Scientist: The target is a bacterial PH domain-containing protein. The site is a set of strands with neighbouring loops and a short stretch of helix, and the binder is an 88-residue minibinder.

The target sequence is MAKLDLREGEELIEQAAVSHVKKVLIMPQANPGNLFVTNQRVVFRPTQGRPSSQFEYELSDLRSFSVGMASTITLHTKSGEEHKITGMFNKKLISALEKAGLAQE

The starting binder is SMSEELKRQVDKVLDEENFIMDKLGETIKRFLREHPDKADRIFAVVARSLSEHIDEAAKKGDIEKFEGYTLALREIYHFKAKYFKANQ

Folding the sequences together gives this model.
Amino acid sequence: MAKLDLREGEELIEQAAVSHVKKVLIMPQANPGNLFVTNQRVVFRPTQGRPSSQFEYELSDLRSFSVGMASTITLHTKSGEEHKITGMFNKKLISALEKAGLAQE
Amino acid sequence: SMSEELKRQVDKVLDEENFIMDKLGETIKRFLREHPDKADRIFAVVARSLSEHIDEAAKKGDIEKFEGYTLALREIYHFKAKYFKANQ
């Protein structure tokens, strides 16, 4: 089971096995890994060593999230970046993002 | 038959305007619990339904549905792989 080393005062709200989707032309490219939602940040760590697919954002750097077709979740950063996440059981992840204080668009 | 009923339920979920992946996942889990000896068949029926929906979206030029069903099919294969690994 993948772990995230939590900071002092940090609590894990949800961990989910998901895929971080990167578009290559018109074909989506799924990068499997674990998404961690805490009371301080959202972290994606791929299960295979692809450093370019990993990300970490403080909650204060995130603007919102949206939900699309097939329950895909898009994280919207305040800098204008987007990170698309897919998974089999995203309902708990959506709830965790709301608990962390992110607005759903 | 089990396969016909599964396909009917899967197609119903996939035909929703904003189909919910959790519903598909719960349907699969229920059939796996009820028919553990037919797991390969269950995943094959789900994959077939998704492939049919992908083809239909491609014919219509519906890029959003094409991407959504394609990503869902990849998630089904990931789920299948985890299911069989856990049952070795």

Colleague: Every structure and outcome here is a model's prediction, with no binding measurements behind it. Each variant is made from the baseline, meaning the best design so far, and is compared with it.

Scientist: What does D22L, in the binder's second helix, do?

Colleague: Predicted affinity falls sharply. Binder Asp22 lies against target Phe89, Asn90 and Lys91, and hydrogen bonds to the backbone of Asn90 and Lys91. With leucine, the model cannot place the binder reliably. Leucine is similar in size but has no side-chain oxygens, so losing those bonds is the likely cause.

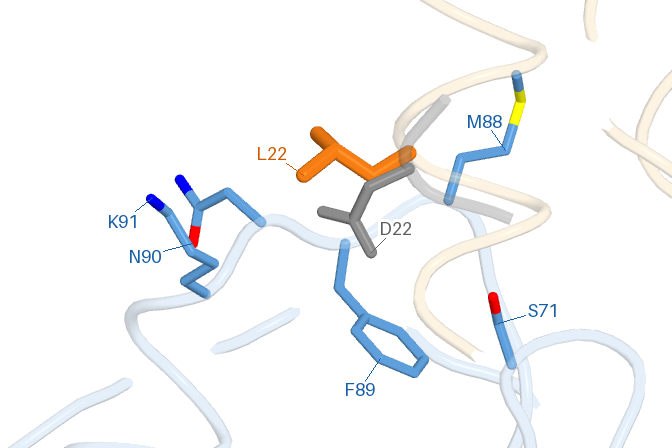
D22L near target Phe89, Asn90 and Lys91, with the old side chain gray, the new one orange and target residues blue. The close-ups each come from a single predicted structure, whose polar contacts are dashed; some don't hold up in repeat predictions, and the text doesn't count them.

Scientist: And R74K, in the fourth helix?

Colleague: Predicted affinity stays about level, so the baseline is unchanged. Binder Arg74 rests on target Ala30, whereas lysine only grazes Pro28 and Ala30. Binder Glu75 also loses its hydrogen bond to target Thr86. Apparently one long, positive side chain serves about as well as the other.

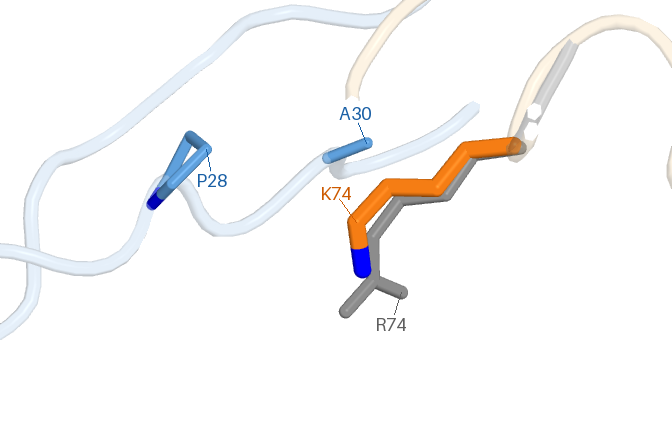
R74K beside target Pro28 and Ala30.

Scientist: Suppose we pair E16T, in a loop, with E75Y, in the fourth helix.

Colleague: That variant is far less likely to bind, by the model. Binder Glu16 has no lasting contact with the target, but Glu75 hydrogen bonds to target Ser19 and Thr86 and sits against Thr86 and Gly87. The variant has no dependable bound position. A bulky ring at that polar spot is the likelier culprit, though the changes are not separated.

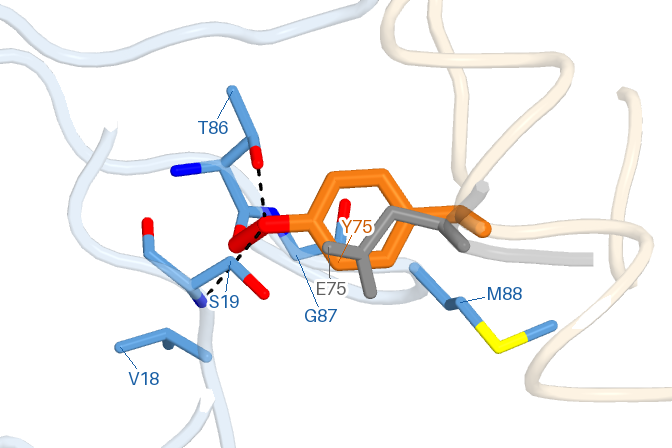
E75Y with target Ser19, Thr86 and Gly87.

Scientist: What about E75Q with K80R, both in the fourth helix?

Colleague: The pair is expected to hurt. Binder Lys80 makes no steady contact, while Glu75 is the partner of target Ser19 and Thr86. Glutamine keeps its shape and removes its charge, which may weaken that pairing. The variant's placement is too uncertain to read new contacts from, and K80R could contribute.

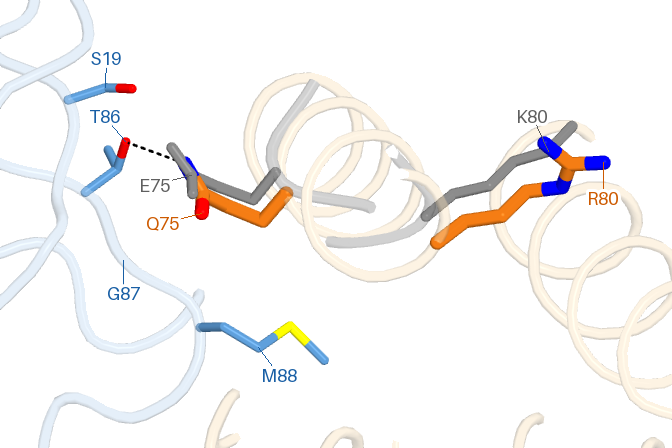
E75Q and K80R, shown with target Ser19, Thr86, Gly87 and Met88.

Scientist: How does E67T fare, earlier in that helix?

Colleague: The modelled interaction gets weaker. Binder Glu67 forms a salt bridge with target Lys84, on a strand, and with threonine the binder no longer docks convincingly. Threonine is short and neutral, so it presumably cannot replace that attraction between opposite charges.

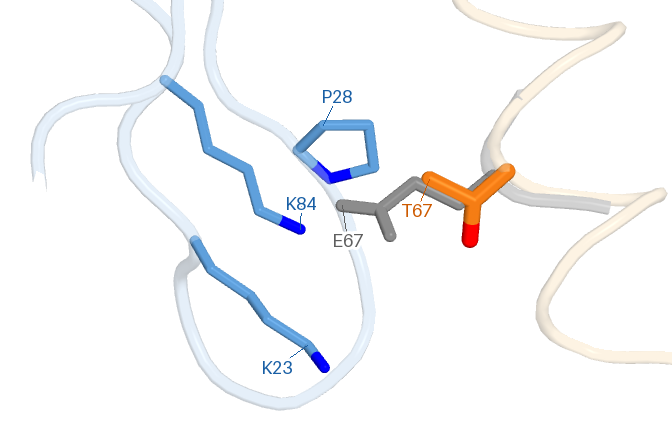
E67T near target Lys23, Pro28 and Lys84.

Scientist: And F19S, in the loop before the second helix?

Colleague: It is predicted to impair binding severely, and the starting design remains the baseline. Binder Phe19 lays its ring against target Met69 and Ala70. With serine, no trustworthy complex emerges. A small polar side chain probably leaves that nonpolar surface uncovered.

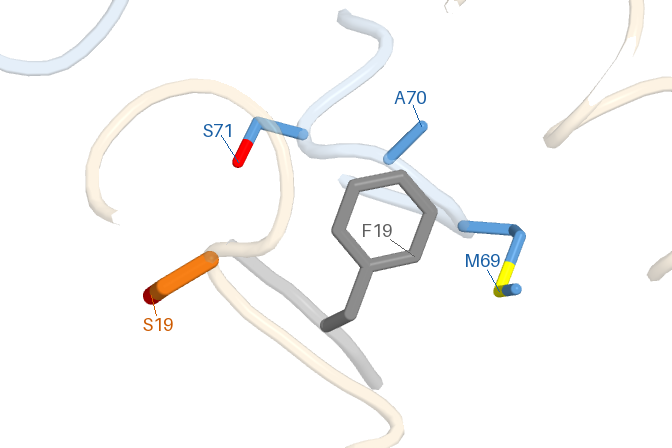
F19S laid onto the earlier design's pose, with target Met69, Ala70 and Ser71.

Scientist: What happens with K29L, in the second helix?

Colleague: Predicted affinity rises, and this becomes the baseline. Both lysine and leucine touch target Phe89, but an uncharged, hydrophobic side chain plausibly suits the ring better here. Elsewhere, binder Lys65 reaches target Met69, binder Arg74 bonds to the backbone of target Pro28, and binder His78 meets target Pro32. Binder Glu26 leaves target Phe89, and binder Glu75 loses its bond to target Thr86.

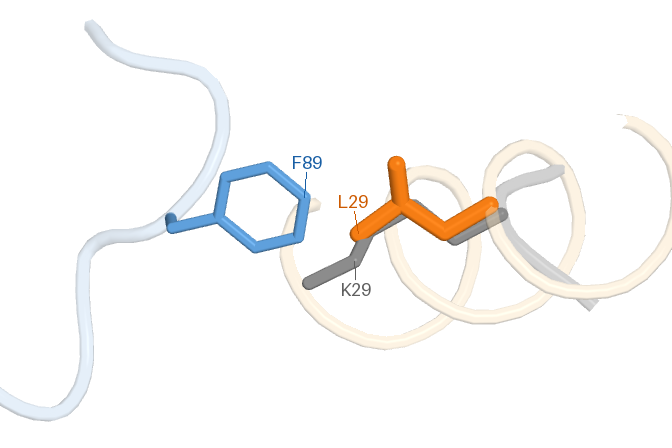
K29L beside target Phe89.

Scientist: And L29F at the same position?

Colleague: This is expected to hurt, so Leu29 stays. Where leucine leans on target Phe89, the new ring finds no stable contact. Binder Phe19 also loses a backbone hydrogen bond with target Ala70, and binder Lys65 leaves target Met69. Shape seems to matter here as well as hydrophobicity.

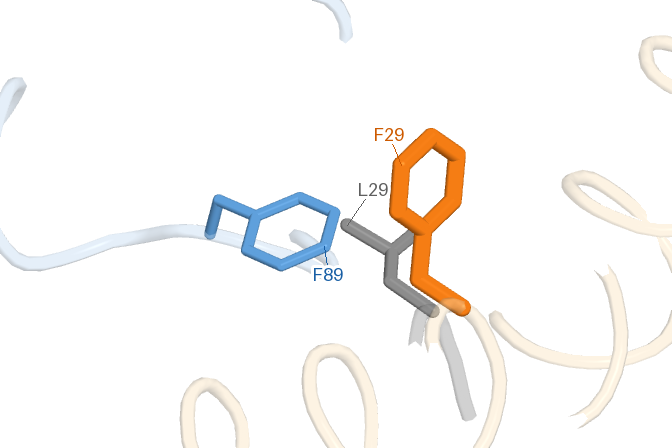
L29F with target Phe89.

Scientist: Back in the fourth helix, what does R74Q do?

Colleague: The modelled interaction gets stronger, and R74Q joins K29L in the baseline. Binder Arg74 hydrogen bonds to the backbone of target Pro28. Glutamine bonds to the backbone of both Pro28 and Ala30 and nestles against Ala30. Its amide can donate and accept hydrogen bonds, which may suit this strand better than arginine or lysine, both donors only. Binder Glu67 also gains a salt bridge with target Lys23, and binder His78 touches target Ala30.

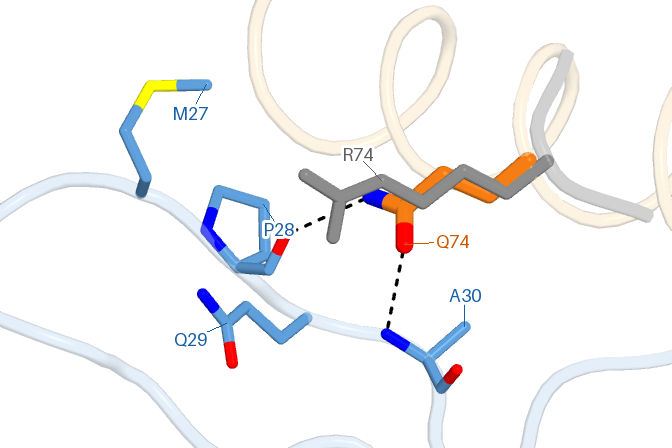
R74Q alongside target Met27, Pro28, Gln29 and Ala30.

Scientist: How about G68L, in the same helix?

Colleague: Predicted affinity falls a long way. Binder Gly68 only brushes target Met69 and Ala70, while leucine presses against them. Binder Glu75 regains its bond to target Thr86, but binder Phe19 leaves target Met69, and the hydrogen bonds from binder Met21 to target Ser71 and from binder Asp22 to target Asn90 disappear. The added bulk seems to push its neighbours out of place.

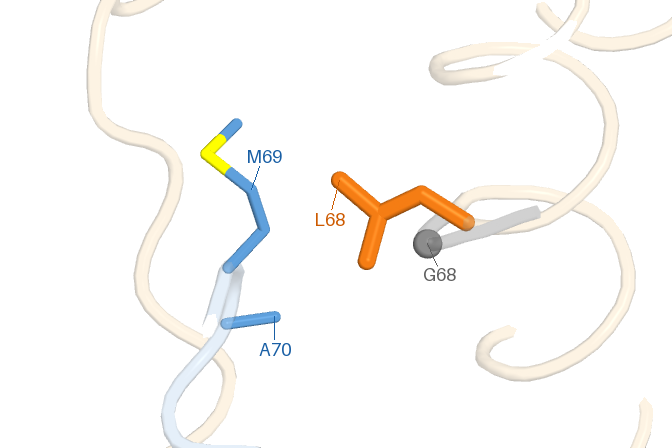
G68L next to target Met69 and Ala70.

Scientist: What does the model make of F19V, in the loop?

Colleague: It is predicted to impair binding. Like binder Phe19, valine touches target Met69 and Ala70 and pairs its backbone with Ala70, and it adds a backbone bond with Ser71. Binder Met21 gains contact with target Ala70 and Ser71, and binder Asp22 gains a backbone bond with target Met88. These contacts don't explain the decline, though valine may bury less surface than the ring.

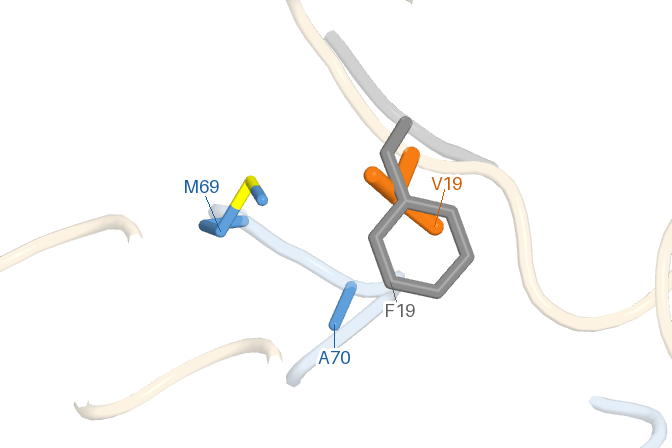
F19V with target Met69 and Ala70.

Scientist: And L71K, in the fourth helix?

Colleague: By the model, binding becomes much less likely. Binder Leu71 sits among target Val21, Pro28 and Thr86, on the strands. With lysine, the binder's position is unresolved. Burying a charge in that largely nonpolar patch is probably too costly.

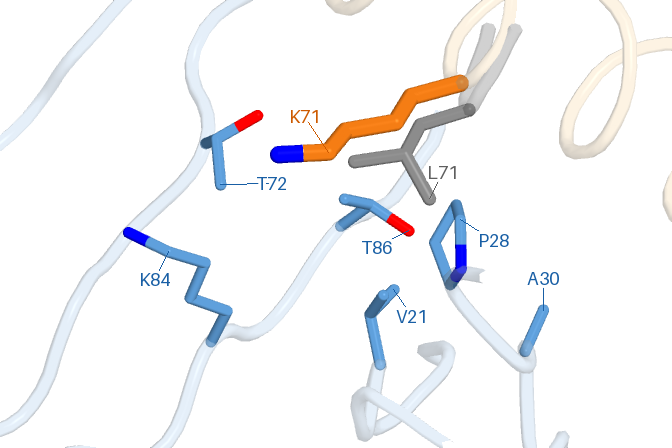
L71K among target Val21, Pro28, Lys84 and Thr86.

Scientist: Returning to the loop, what about F19Q?

Colleague: The modelled interaction gets much weaker. Glutamine gives up the hold of binder Phe19 on target Met69 and Ala70, and merely skims Ser71 and Lys91. Binder Ile20 takes over the vacated patch and binder Met21 meets target Gly87, while the links from binder Glu67 to target Lys23 and from binder His78 to target Ser19 break. As with serine, a polar side chain seems ill suited here.

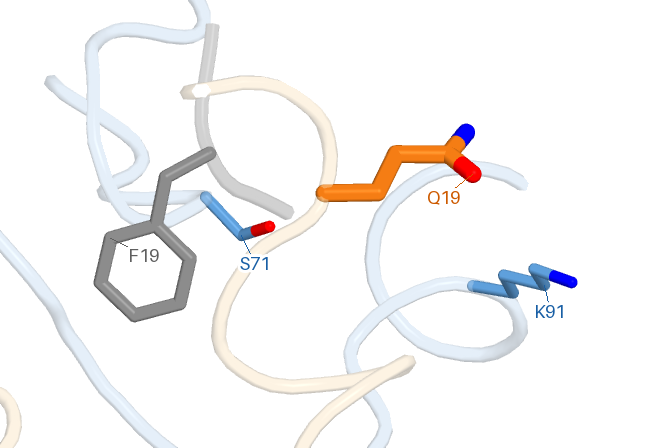
F19Q with target Ser71 and Lys91, the old binder laid onto the new pose.

Scientist: What does E75Q do by itself?

Colleague: Predicted affinity falls. Like binder Glu75, glutamine hydrogen bonds to target Ser19 and lies against Thr86 and Gly87, so its own contacts don't account for the result. However, binder His78, a helical turn away, loses its bond to target Ser19 and its contact with target Ala30. The negative charge may help organise that cluster.

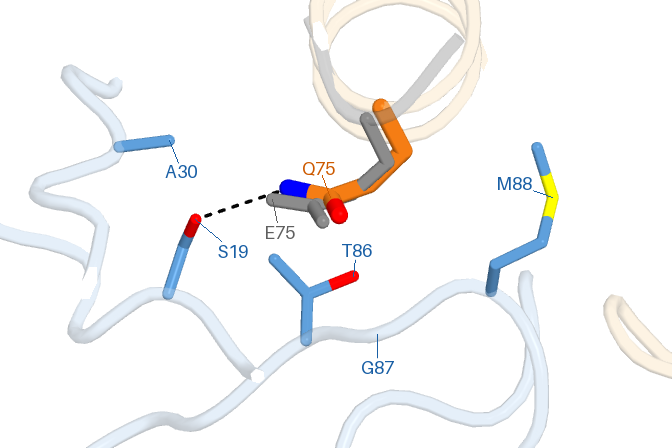
E75Q near target Ser19, Ala30, Thr86 and Gly87.

Scientist: Take M21V and D22Q together, at the start of the second helix.

Colleague: They are expected to hurt badly. Binder Met21 touches target Met88 and bonds through its backbone to Ser71, while binder Asp22 bonds to the backbone of target Asn90 and Lys91. The variant yields no credible bound arrangement. Losing aspartate may be enough, as D22L suggests, but valine's share is unknown.

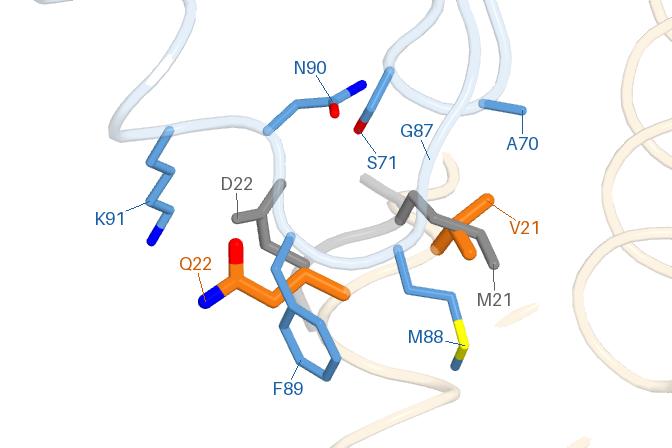
M21V and D22Q with target Ser71, Met88, Asn90 and Lys91.

Scientist: And I20Y, in the loop, combined with M21W?

Colleague: Predicted affinity falls steeply. In the baseline, binder Ile20 hardly reaches target Ser71, and binder Met21 fits beside target Ser71 and Met88. With both rings present, the model cannot settle on a complex. Crowding is a reasonable guess, but neither change can be blamed individually.

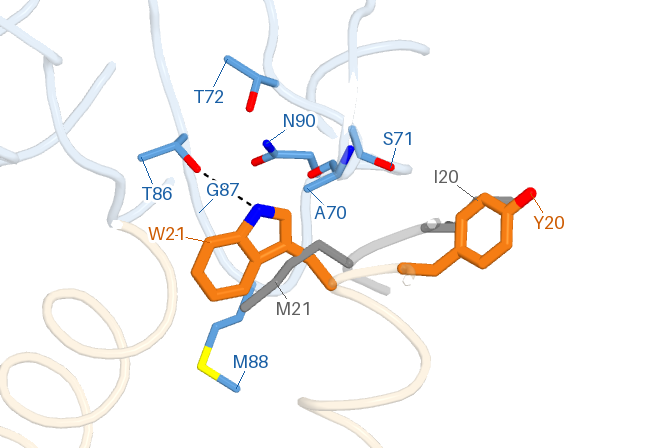
I20Y and M21W near target Ala70, Ser71, Gly87 and Met88.

Scientist: What about F19W with M21D?

Colleague: This variant is less likely to bind, by the model, so the baseline holds. Tryptophan keeps the contact of binder Phe19 with target Ala70, but loses Met69 and the backbone bond. Aspartate loses the contact of binder Met21 with target Met88 and its bond to Ser71, only grazing Ser71 and Lys91. New contacts from binder Ile20 to target Val67 and from binder Leu24 to target Met88 apparently don't compensate. Either change could be responsible.

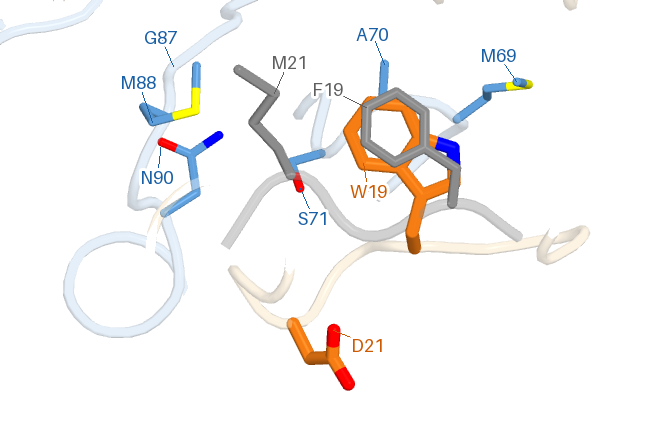
F19W and M21D with target Met69, Ala70, Ser71 and Met88.

Scientist: And M21T together with I76L, in the fourth helix?

Colleague: The pair is predicted to improve binding, and both enter the baseline. Threonine keeps the backbone bond to target Ser71 and the contact with Met88. It also tucks against target Ala70 and Ser71, and adds hydrogen bonds to Ser71 and to the backbone of Gly87 and Met88. Binder Leu76 touches target Met88 only faintly compared with Ile76, and binder Phe79 leaves it, but binder Leu24 moves against it and binder Asp22 bonds to its backbone. A small side chain with a hydroxyl plausibly suits this gap between loops, though no variant isolates either change.

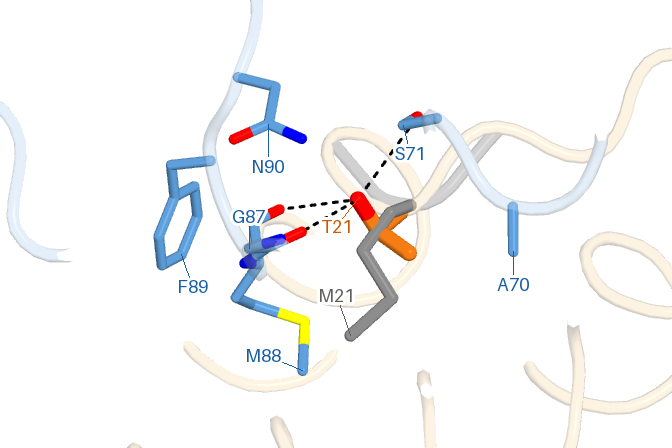
M21T among target Ala70, Ser71, Gly87 and Met88.

Scientist: Which design comes out best overall?

Colleague: The one carrying M21T, K29L, R74Q and I76L. Its predicted affinity is far above the start's, and its interface is modelled with confidence.

Its sequence is SMSEELKRQVDKVLDEENFITDKLGETILRFLREHPDKADRIFAVVARSLSEHIDEAAKKGDIEKFEGYTLALQELYHFKAKYFKANQ

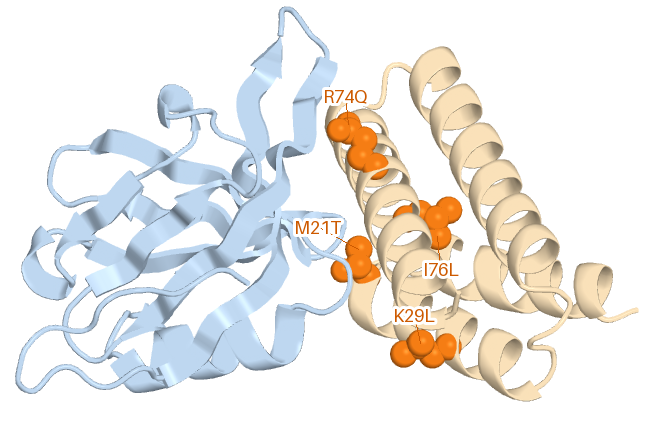
The whole final complex, with the target pale blue, the binder pale orange and the side chains that differ from the start as orange spheres.

Scientist: So what does this target want from a binder?

Colleague: The predictions favor well-fitted hydrophobic side chains on its nonpolar patches: binder Phe19 on target Met69 and Ala70, binder Leu29 on target Phe89, and binder Leu71 on target Val21 and Pro28.

They also favor polar partners for the target's exposed backbone. Binder Asp22 serves target Asn90 and Lys91, binder Gln74 serves target Pro28 and Ala30, and binder Thr21, seen only together with Leu76, serves target Gly87 and Met88. Glutamate is preferred at binder position 67, facing target Lys84, and at position 75, facing target Ser19.

In the binder, they argue against polar side chains at 19, lysine at 71, replacing the acids at 22, 67 or 75, and extra bulk such as phenylalanine at 29 or leucine at 68. A larger side chain can add contact of its own and still be expected to hurt if it unsettles the contacts around it.